# Editing a minibinder against a GreA/GreB C-terminal domain protein

A phenylalanine projects from a helix of the target, with lysine and arginine close by, offering a greasy ring amid positive charge. The target is a transcription elongation factor GreA/GreB C-terminal domain-containing protein from Planctomycetota, and the design facing it was an 88-residue minibinder. All structures and binding outcomes here were computed, and none was measured.

Target sequence: MIKCANKPSVIKRPPILSEMDYYRLLSTIQHEKQRGTTSRRRLSRFRHLLKDVHMYPIRWFPVDVVSMNSVFELTVSGDALYIVRLVYPHEANFKERKLSVLSSLGMRLFGRRTGDSLRCGQLRIGKILYQPELYDQFDL

Starting binder: MTLLQKALKFLNGLSDKKLVRVWNRVMNVKQGIPARGLGMSADKVKAELAKFTDSELVLFRLLYRIFKNDPEAADDDGDDDDDDDDDD

The two are predicted to dock like this:
């Protein structure tokens, strides 16, 4: 496990998720469990993460959040900037930079906000370039 | 060294067994695909990596470095090997 710098812990905010995506993710966990395509340990970790989310109705959803199907900037190791999309597992694709929410990277990014620094500064979230909640587009 | 030069040096320095292990780790990190049972040979991995752009190769190595010792990222890899130290 990579340990953070010697600075005191910052108070972590719960990840932010829409009510609709919360229930869609619960359904996704059940589907992945039945298919056996995702390990039980990974599904259990994600279920625990969902217990601590701060749910918003879509109408009040913050514009600076990495939501499901959002497109956002990600700085990796302080040097390399990528434009990535957070997706449900069946849509994941490395070359298209479609990052599964059930991946180790995706689990750390979902519900986070512009400017958040993760993994001791190895990952930083930049601008949210597209967010379905702003455009009411949930079946893309 | 540029990030691309570091990525190429890292990948070219891997044995076939380690290359498959690195591939599986990164696919688990990015896509959530379980490492075991993927059926990827070293030759198939090399063929896939040959299709990667320079930017994708850089990302591939960076994700490996960030998550290589992460217990959550290793849940599908039964063979942890941390003797790869090509930092800097």
């Amino acid at each position: 496990m990579i340990k953070c710098a010697n600075k005191p812990s910052v108070i972590k905010r719960p990840p932010i998720l829409s009510e609709m995506d919360y229930y869609r993710l619960l359904s996704t966990i059940q589907h992945e469990k039945q298919r056996g395509t995702t390990s039980r340990r990974r599904l259990s970790r994600f279920r625990h993460l969902l217990k601590d989310v701060h749910m918003y109705p879509i109408r009040w959803f913050p514009v600076d959040v990495v939501s499901m199907n959002s497109v956002f900037e990600l700085t990796v190791s302080g040097d390399a900037l990528y434009i990535v999309r957070l997706v449900y597992p069946h849509e994941a694709n490395f070359k298209e930079r479609k990052l599964s929410v059930l991946s180790s990277l995706g689990m750390r990014l979902f519900g986070r906000r512009t400017g958040d620094s993760l993994r001791c500064g190895q990952l930083r979230i930049g601008k949210i370039l597209y967010q379905p909640e702003l455009y009411d587009q949930f079946d893309l | 060294m540029t990030l691309l030069q570091k990525a190429l040096k890292f990948l070219n320095g891997l044995s076939d067994k380690k290359l498959v292990r690195v591939w599986n780790r990164v696919m688990n990190v990015k896509q959530g695909i379980p490492a075991r049972g993927l059926g990827m040979s070293a030759d198939k991995v090399k063929a896939e990596l040959a299709k990667f752009t320079d930017s994708e190769l850089v990302l591939f190595r960076l994700l490996y470095r960030i998550f290589k010792n992460d217990p959550e990222a290793a849940d599908d890899d039964g063979d942890d090997d941390d003797d790869d130290d090509d930092d800097d």

That phenylalanine, target F94, initially lay against binder M27, K30, F52, L59 and F60. Farther along the interface, the binder's acidic residues met target R42, R108 and R119. In each round, a script edited the reference, meaning the best design up to that point. Edits always refer to binder positions.

## Round 1: Q31Y

Q31Y, when placed in the starting design, shifted predicted binding unfavorably. Binder Q31, in helix 2, had rested against target A92. With the larger, aromatic tyrosine, the model could not place the binder reliably, so no contacts were available to explain the loss. The edit was dropped.

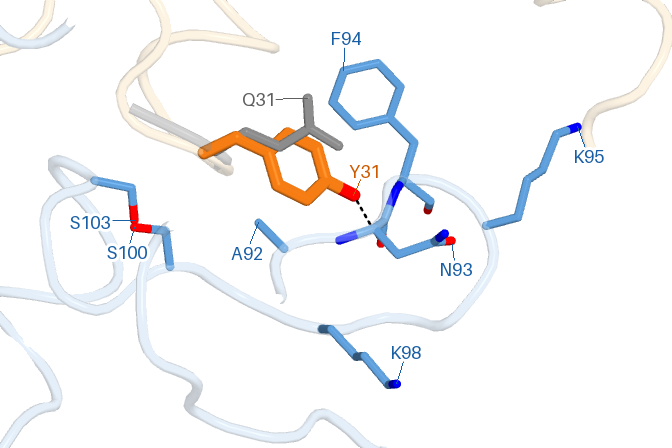
Q31Y near target A92, N93 and F94, with the old side chain in gray, the new one in orange and target residues in blue. Throughout, dashed lines are the polar contacts of just the one model drawn; the text follows the consensus of the predictions, so the two can differ.

## Round 2: E56F

Due to E56F, the modelled interaction was undermined. Binder E56, in helix 4, had leaned on target K95 and formed a salt bridge with it. Phenylalanine cannot pair with a charge that way, which may explain the loss, although the new binding arrangement was too uncertain to interpret. The starting design remained the reference.

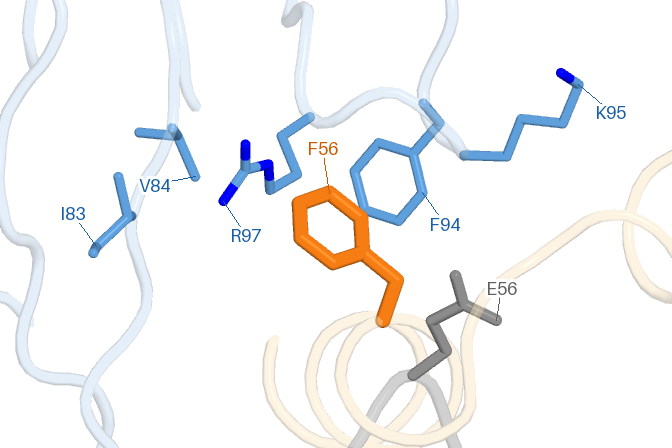
E56F near target F94, K95 and R97.

## Round 3: E56D

The binder carrying E56D was predicted to outperform the reference. Aspartate, one carbon shorter, gave up the packing against target K95 but formed salt bridges with both K95 and R97. Binder D76 also paired with target R42. Together with round 2, this suggested that a compact acid suited this basic patch. E56D was carried forward.

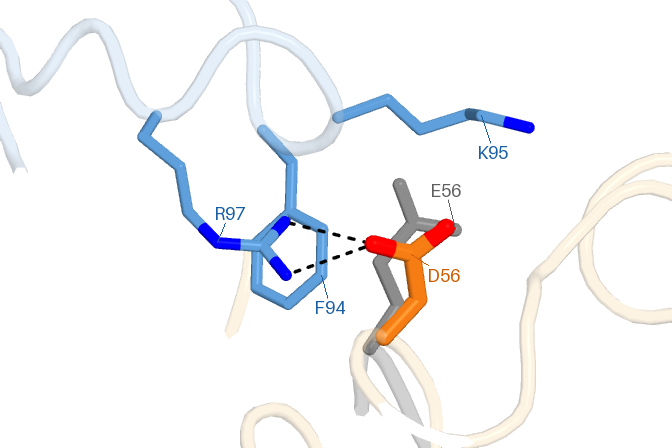
E56D with target F94, K95 and R97.

## Round 4: F60L

Predicted binding after F60L was about the same. Leucine touched target F94 just as phenylalanine had, so this helix 4 position apparently did not require a ring. Contacts from binder P34 to target T37 and from binder D76 to target R42 disappeared at little evident cost. The edit was not kept.

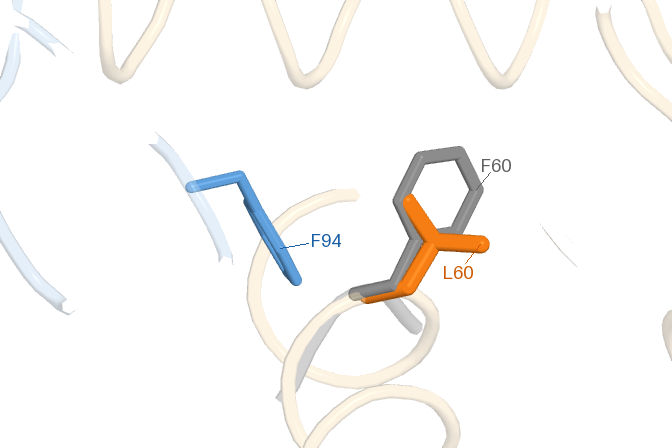
F60L beside target F94.

## Round 5: N69F

Following N69F, computed binding was essentially unaltered. Binder N69, in a loop, had only grazed target K3, and phenylalanine found no lasting partner. Binder D70 stopped packing against target R119, and binder D76 lost target R42. With no surface to cover, the added ring seemed to offer nothing, and the reference stood.

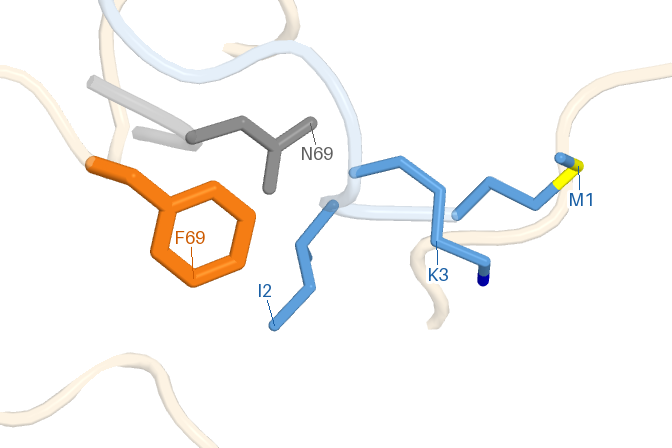
N69F near target M1, I2 and K3.

## Round 6: L59I

With L59I, the complex was expected to be less stable. Binder L59, in helix 4, had nestled against target Y82, F94 and R97, with its backbone hydrogen-bonded to Y82. Isoleucine touched target V76 and Y82 but lost F94, R97 and the hydrogen bond. The two side chains are isomers, so shape probably mattered more than size. Leucine stayed.

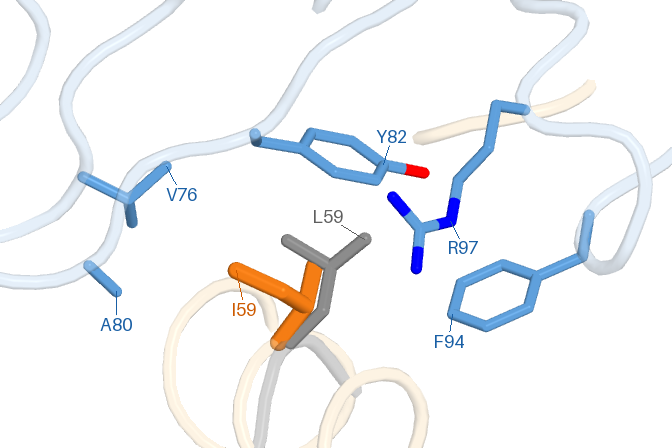
L59I among target V76, Y82, F94 and R97.

## Round 7: L59V

L59V, introduced into the reference, moved predicted binding in an unfavorable direction. Of leucine's contacts, valine kept only the packing against target Y82. Like isoleucine, it branches next to the backbone, and it apparently could not span the gap to target F94 and R97. It was discarded.

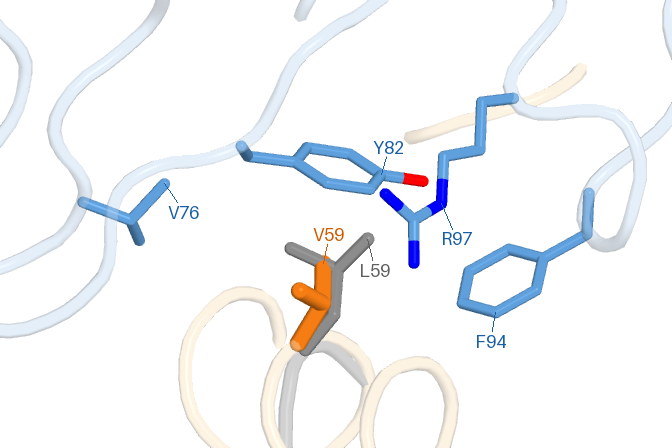
L59V among target V76, Y82, F94 and R97.

## Round 8: K51D and A73E

Due to K51D and A73E together, the modelled interaction was reinforced. In binder helix 3, D51 kept the backbone hydrogen bond to target K95 and added a salt bridge to it, while binder D56 lost its own bridge to that lysine. In helix 5, A73 had only brushed target S104 and R108, whereas E73 paired with R108. Both edits placed acids opposite basic residues, but their shares of the gain could not be separated. Both were carried forward.

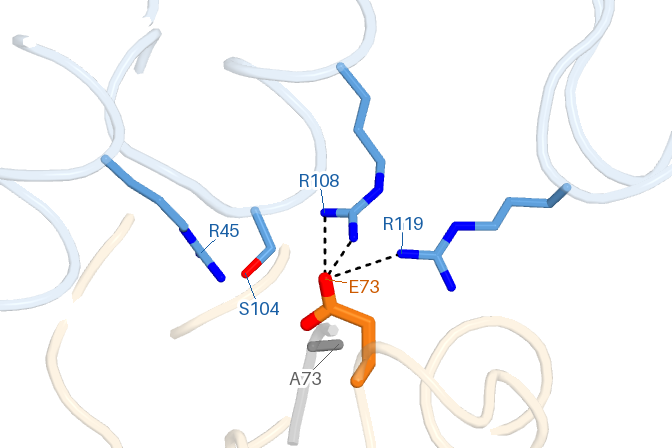
A73E near target R45, S104, R108 and R119.

## Round 9: Q31Y

The binder carrying Q31Y was predicted to bind better than the reference. Where glutamine had touched only target A92, tyrosine lay along target N93, F94, R97, K98 and L99. It hydrogen-bonded to the backbone of R97 and K98, and its own backbone paired with that of target S100. A ring tipped with a hydroxyl can supply both packing and polar bonding, which likely helped here.

The same edit had fared poorly in round 1, before E56D, K51D and A73E were present. Those acids may have steadied the binder enough for the ring to settle. Q31Y joined the reference.

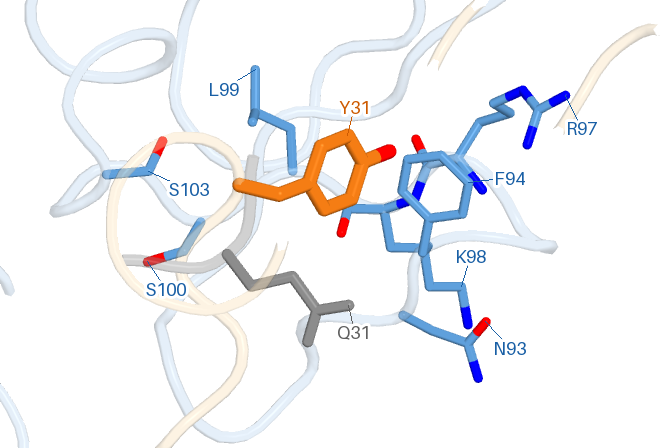
Q31Y with target N93, F94, R97, K98, L99 and S100.

## Round 10: L59V

Predicted binding after L59V was far weaker in this new background. Valine again packed only on target Y82, losing F94, R97 and the backbone hydrogen bond. Nearby, binder S55 lost its bond to target Y82 and binder D56 lost a bridge to target K95, suggesting that the disturbance spread along helix 4. The edit was rejected.

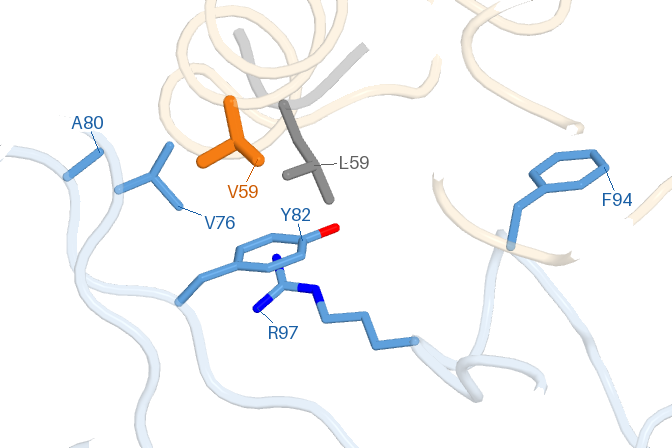
L59V among target V76, A80, Y82, F94 and R97.

## Round 11: L59A

Following L59A, computed binding was reduced. Alanine preserved the backbone hydrogen bond to target Y82 and still touched Y82 and F94, but it did not reach R97. The bonds from binder S55 to target Y82 and from binder Y31 to target K98 also went. Every replacement for leucine had lost target R97, so that reach was plausibly part of its value. L59 was retained.

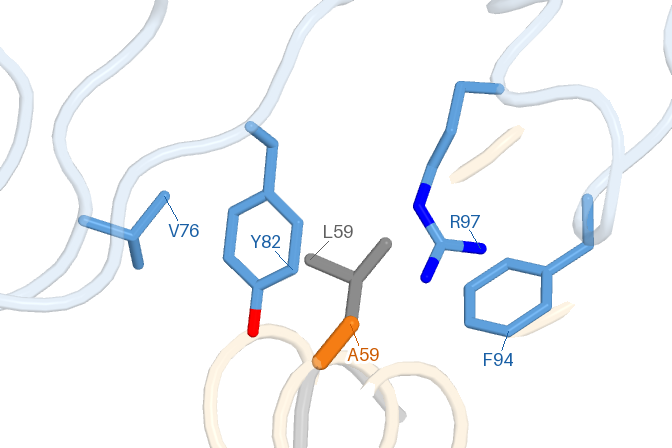
L59A among target V76, Y82, F94 and R97.

## Round 12: L59A and D75E

With L59A and D75E combined, the complex was expected to be less stable. Binder D75, in helix 5, had no persistent partner in the reference, while the longer E75 lay against target R41 and bonded to it through its backbone. A59 again missed target R97. Since L59A alone had been unfavorable, the new contact apparently failed to compensate. Neither edit was kept.

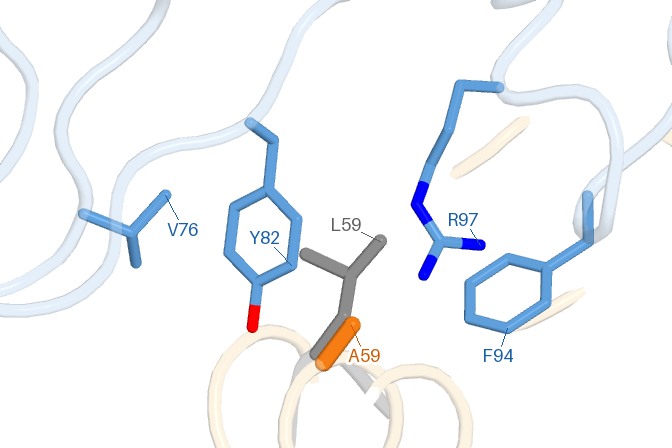
L59A, from the paired edit, with target V76, Y82, F94 and R97.

## Round 13: K30W

K30W, when placed in the reference, shifted predicted binding favorably. Binder K30, in helix 2, had been engaging target S103 and L105 through its backbone alone. Tryptophan packed against target V84, F94, R97, K98, L99 and L105 and hydrogen-bonded to the backbone of N93 and K98, while its own backbone bonded to target S100 and S103.

The broad indole probably filled this partly hydrophobic hollow better than lysine could, and it removed a positive charge from a basic neighborhood. Binder Y31 ceded target R97, and binder N28 gained bonds to target S104. K30W was carried forward.

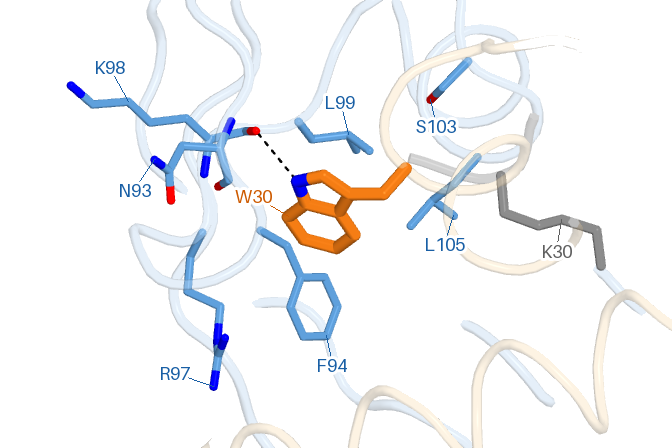
K30W with target N93, F94, R97, K98, L99, S103 and L105.

## Round 14: D51K and E72A

With D51K and E72A, the modelled interaction was largely undisturbed. Binder K51 lost the salt bridge to target K95 but kept the backbone bond, and binder D56 took up the pairing with K95, perhaps offsetting the loss. Position 72, in helix 5, only skimmed target R45 with either side chain. The reference was unchanged.

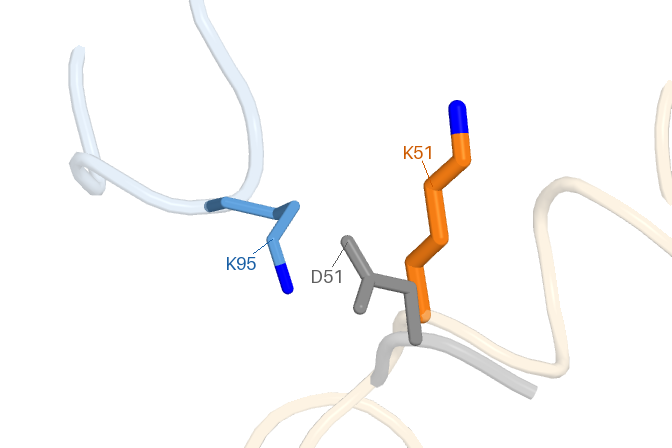
D51K beside target K95.

## Round 15: N28S

The binder carrying N28S roughly matched the reference in predicted binding. Serine kept the hydrogen bond to target R42 and the backbone pairing with target S104, losing only the side-chain bond to S104. A smaller polar residue seemed sufficient at this helix 2 position, but N28 stayed.

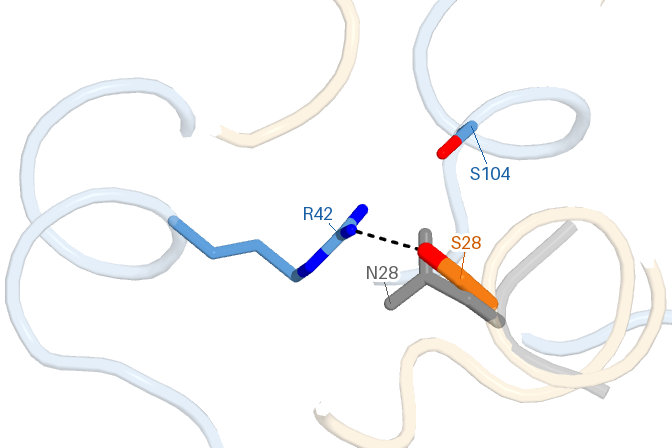
N28S with target R42 and S104.

## Round 16: D51S and I66M

Predicted binding after D51S and I66M was about the same. Binder S51 replaced the salt bridge to target K95 with a hydrogen bond. In helix 4, M66 reproduced isoleucine's packing against target R119, Q122 and L123 and its backbone bond to R119. Each new side chain appeared to do much the same job as the old, and neither was adopted.

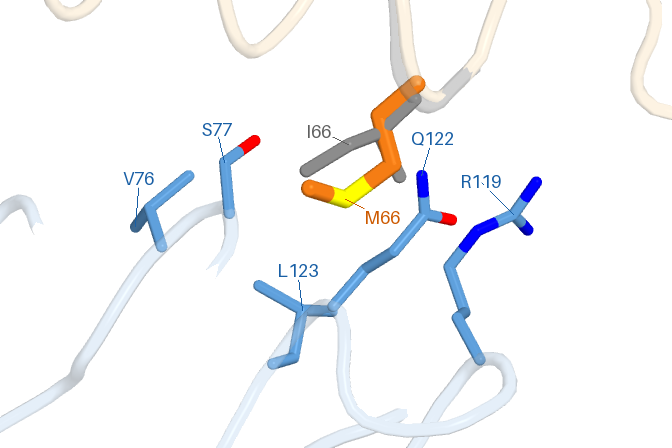
I66M near target R119, Q122 and L123.

## Round 17: D51K and S55D

Following D51K and S55D, computed binding was effectively unaltered. Binder K51 again held target K95 only through its backbone. In helix 4, D55 kept the backbone bond to target Y82 but lost serine's hydrogen bond to target R97, and formed no salt bridge in its place. Proximity to an arginine evidently did not guarantee pairing. The pair was set aside.

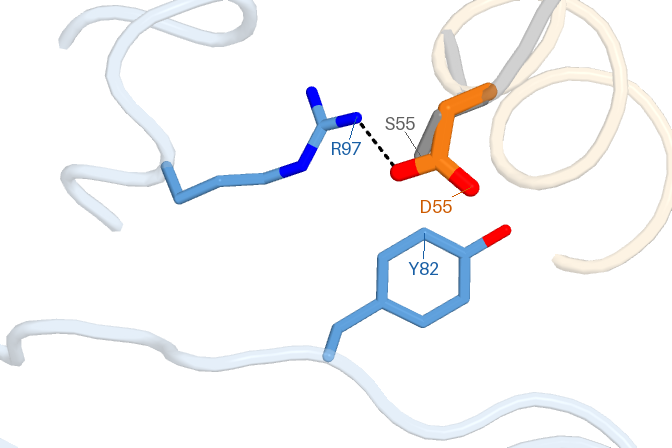
S55D with target Y82 and R97.

## Round 18: D70K and D75A

With D70K and D75A, the complex was expected to be about as stable as before. Binder D70, in a loop, had bridged target R108 and R119, whereas K70 made no lasting contact. Position 75 had no stable partner before or after. The binder shifted on the target, and binder E73 lost a bridge to target R42. The contacts did not explain why these losses cost so little. The reference stood.

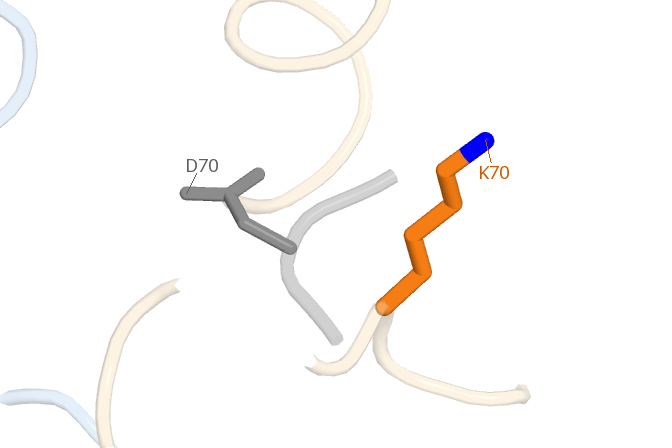
D70K, with the old binder superimposed on the new placement and no target residue near enough to draw.

## Round 19: E72A

E72A, placed alone in the reference, left predicted binding about where it was. Binder E72 had only glanced off target R45, and alanine lightly touched target R45 and R108. Binder D75 picked up some packing against target R41. The glutamate appeared dispensable, but removing it brought no gain, so it remained.

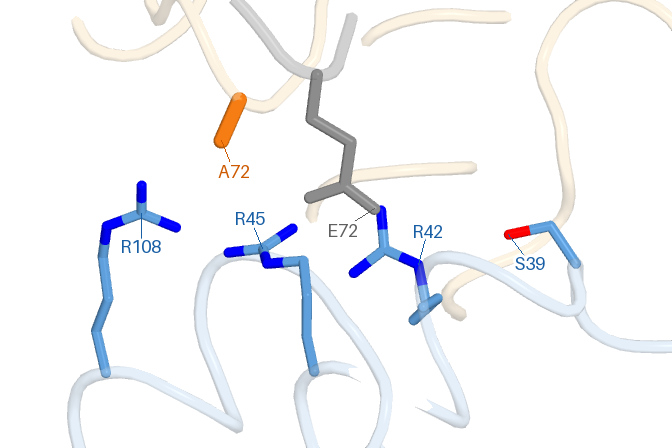
E72A near target S39, R42, R45 and R108.

## The resulting design

The best design was the one from round 13, carrying K30W, Q31Y, K51D, E56D and A73E. It was predicted to bind far better than the starting design, with a confidently modelled interface.

Final binder: MTLLQKALKFLNGLSDKKLVRVWNRVMNVWYGIPARGLGMSADKVKAELADFTDSDLVLFRLLYRIFKNDPEEADDDGDDDDDDDDDD

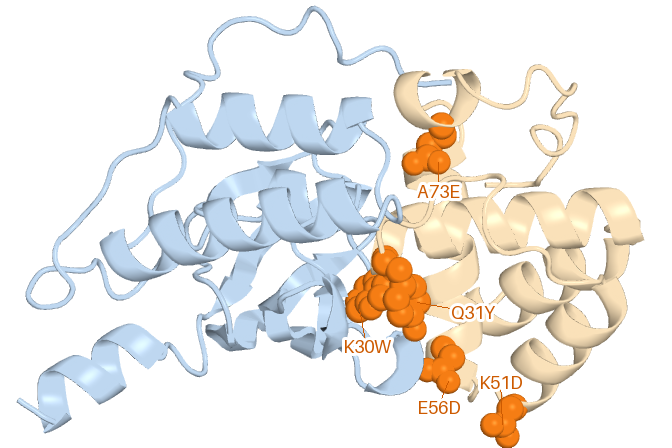
The final complex, with the target in pale blue, the binder in pale orange and side chains that differ from the start as orange spheres.

## What this target wants from a binder

The predictions favored hydrophobic side chains gathered around target F94. Binder W30 filled the hollow running toward target L99 and L105, while binder Y31 finished against target A92, N93 and F94, having helped only once the acidic edits were present. Binder position 59 needed leucine to span target Y82, F94 and R97. Isoleucine, valine and alanine there were all changes to avoid.

Around that core, the predictions favored well-placed acids. Aspartate was preferred at binder position 56, where it paired with target R97, and phenylalanine was disfavored. Binder D51 and E73 helped as a pair and finally met target K95 and R42, respectively, although position 51 tolerated lysine or serine alongside other edits.

Binder N28 and V29 supplied backbone bonds along target S103 to L105, and binder I66 and F67 covered target R119 and L123. Similar side chains were tolerated at binder positions 28, 60 and 66, while edits involving 69, 70, 72 and 75 brought no predicted gain.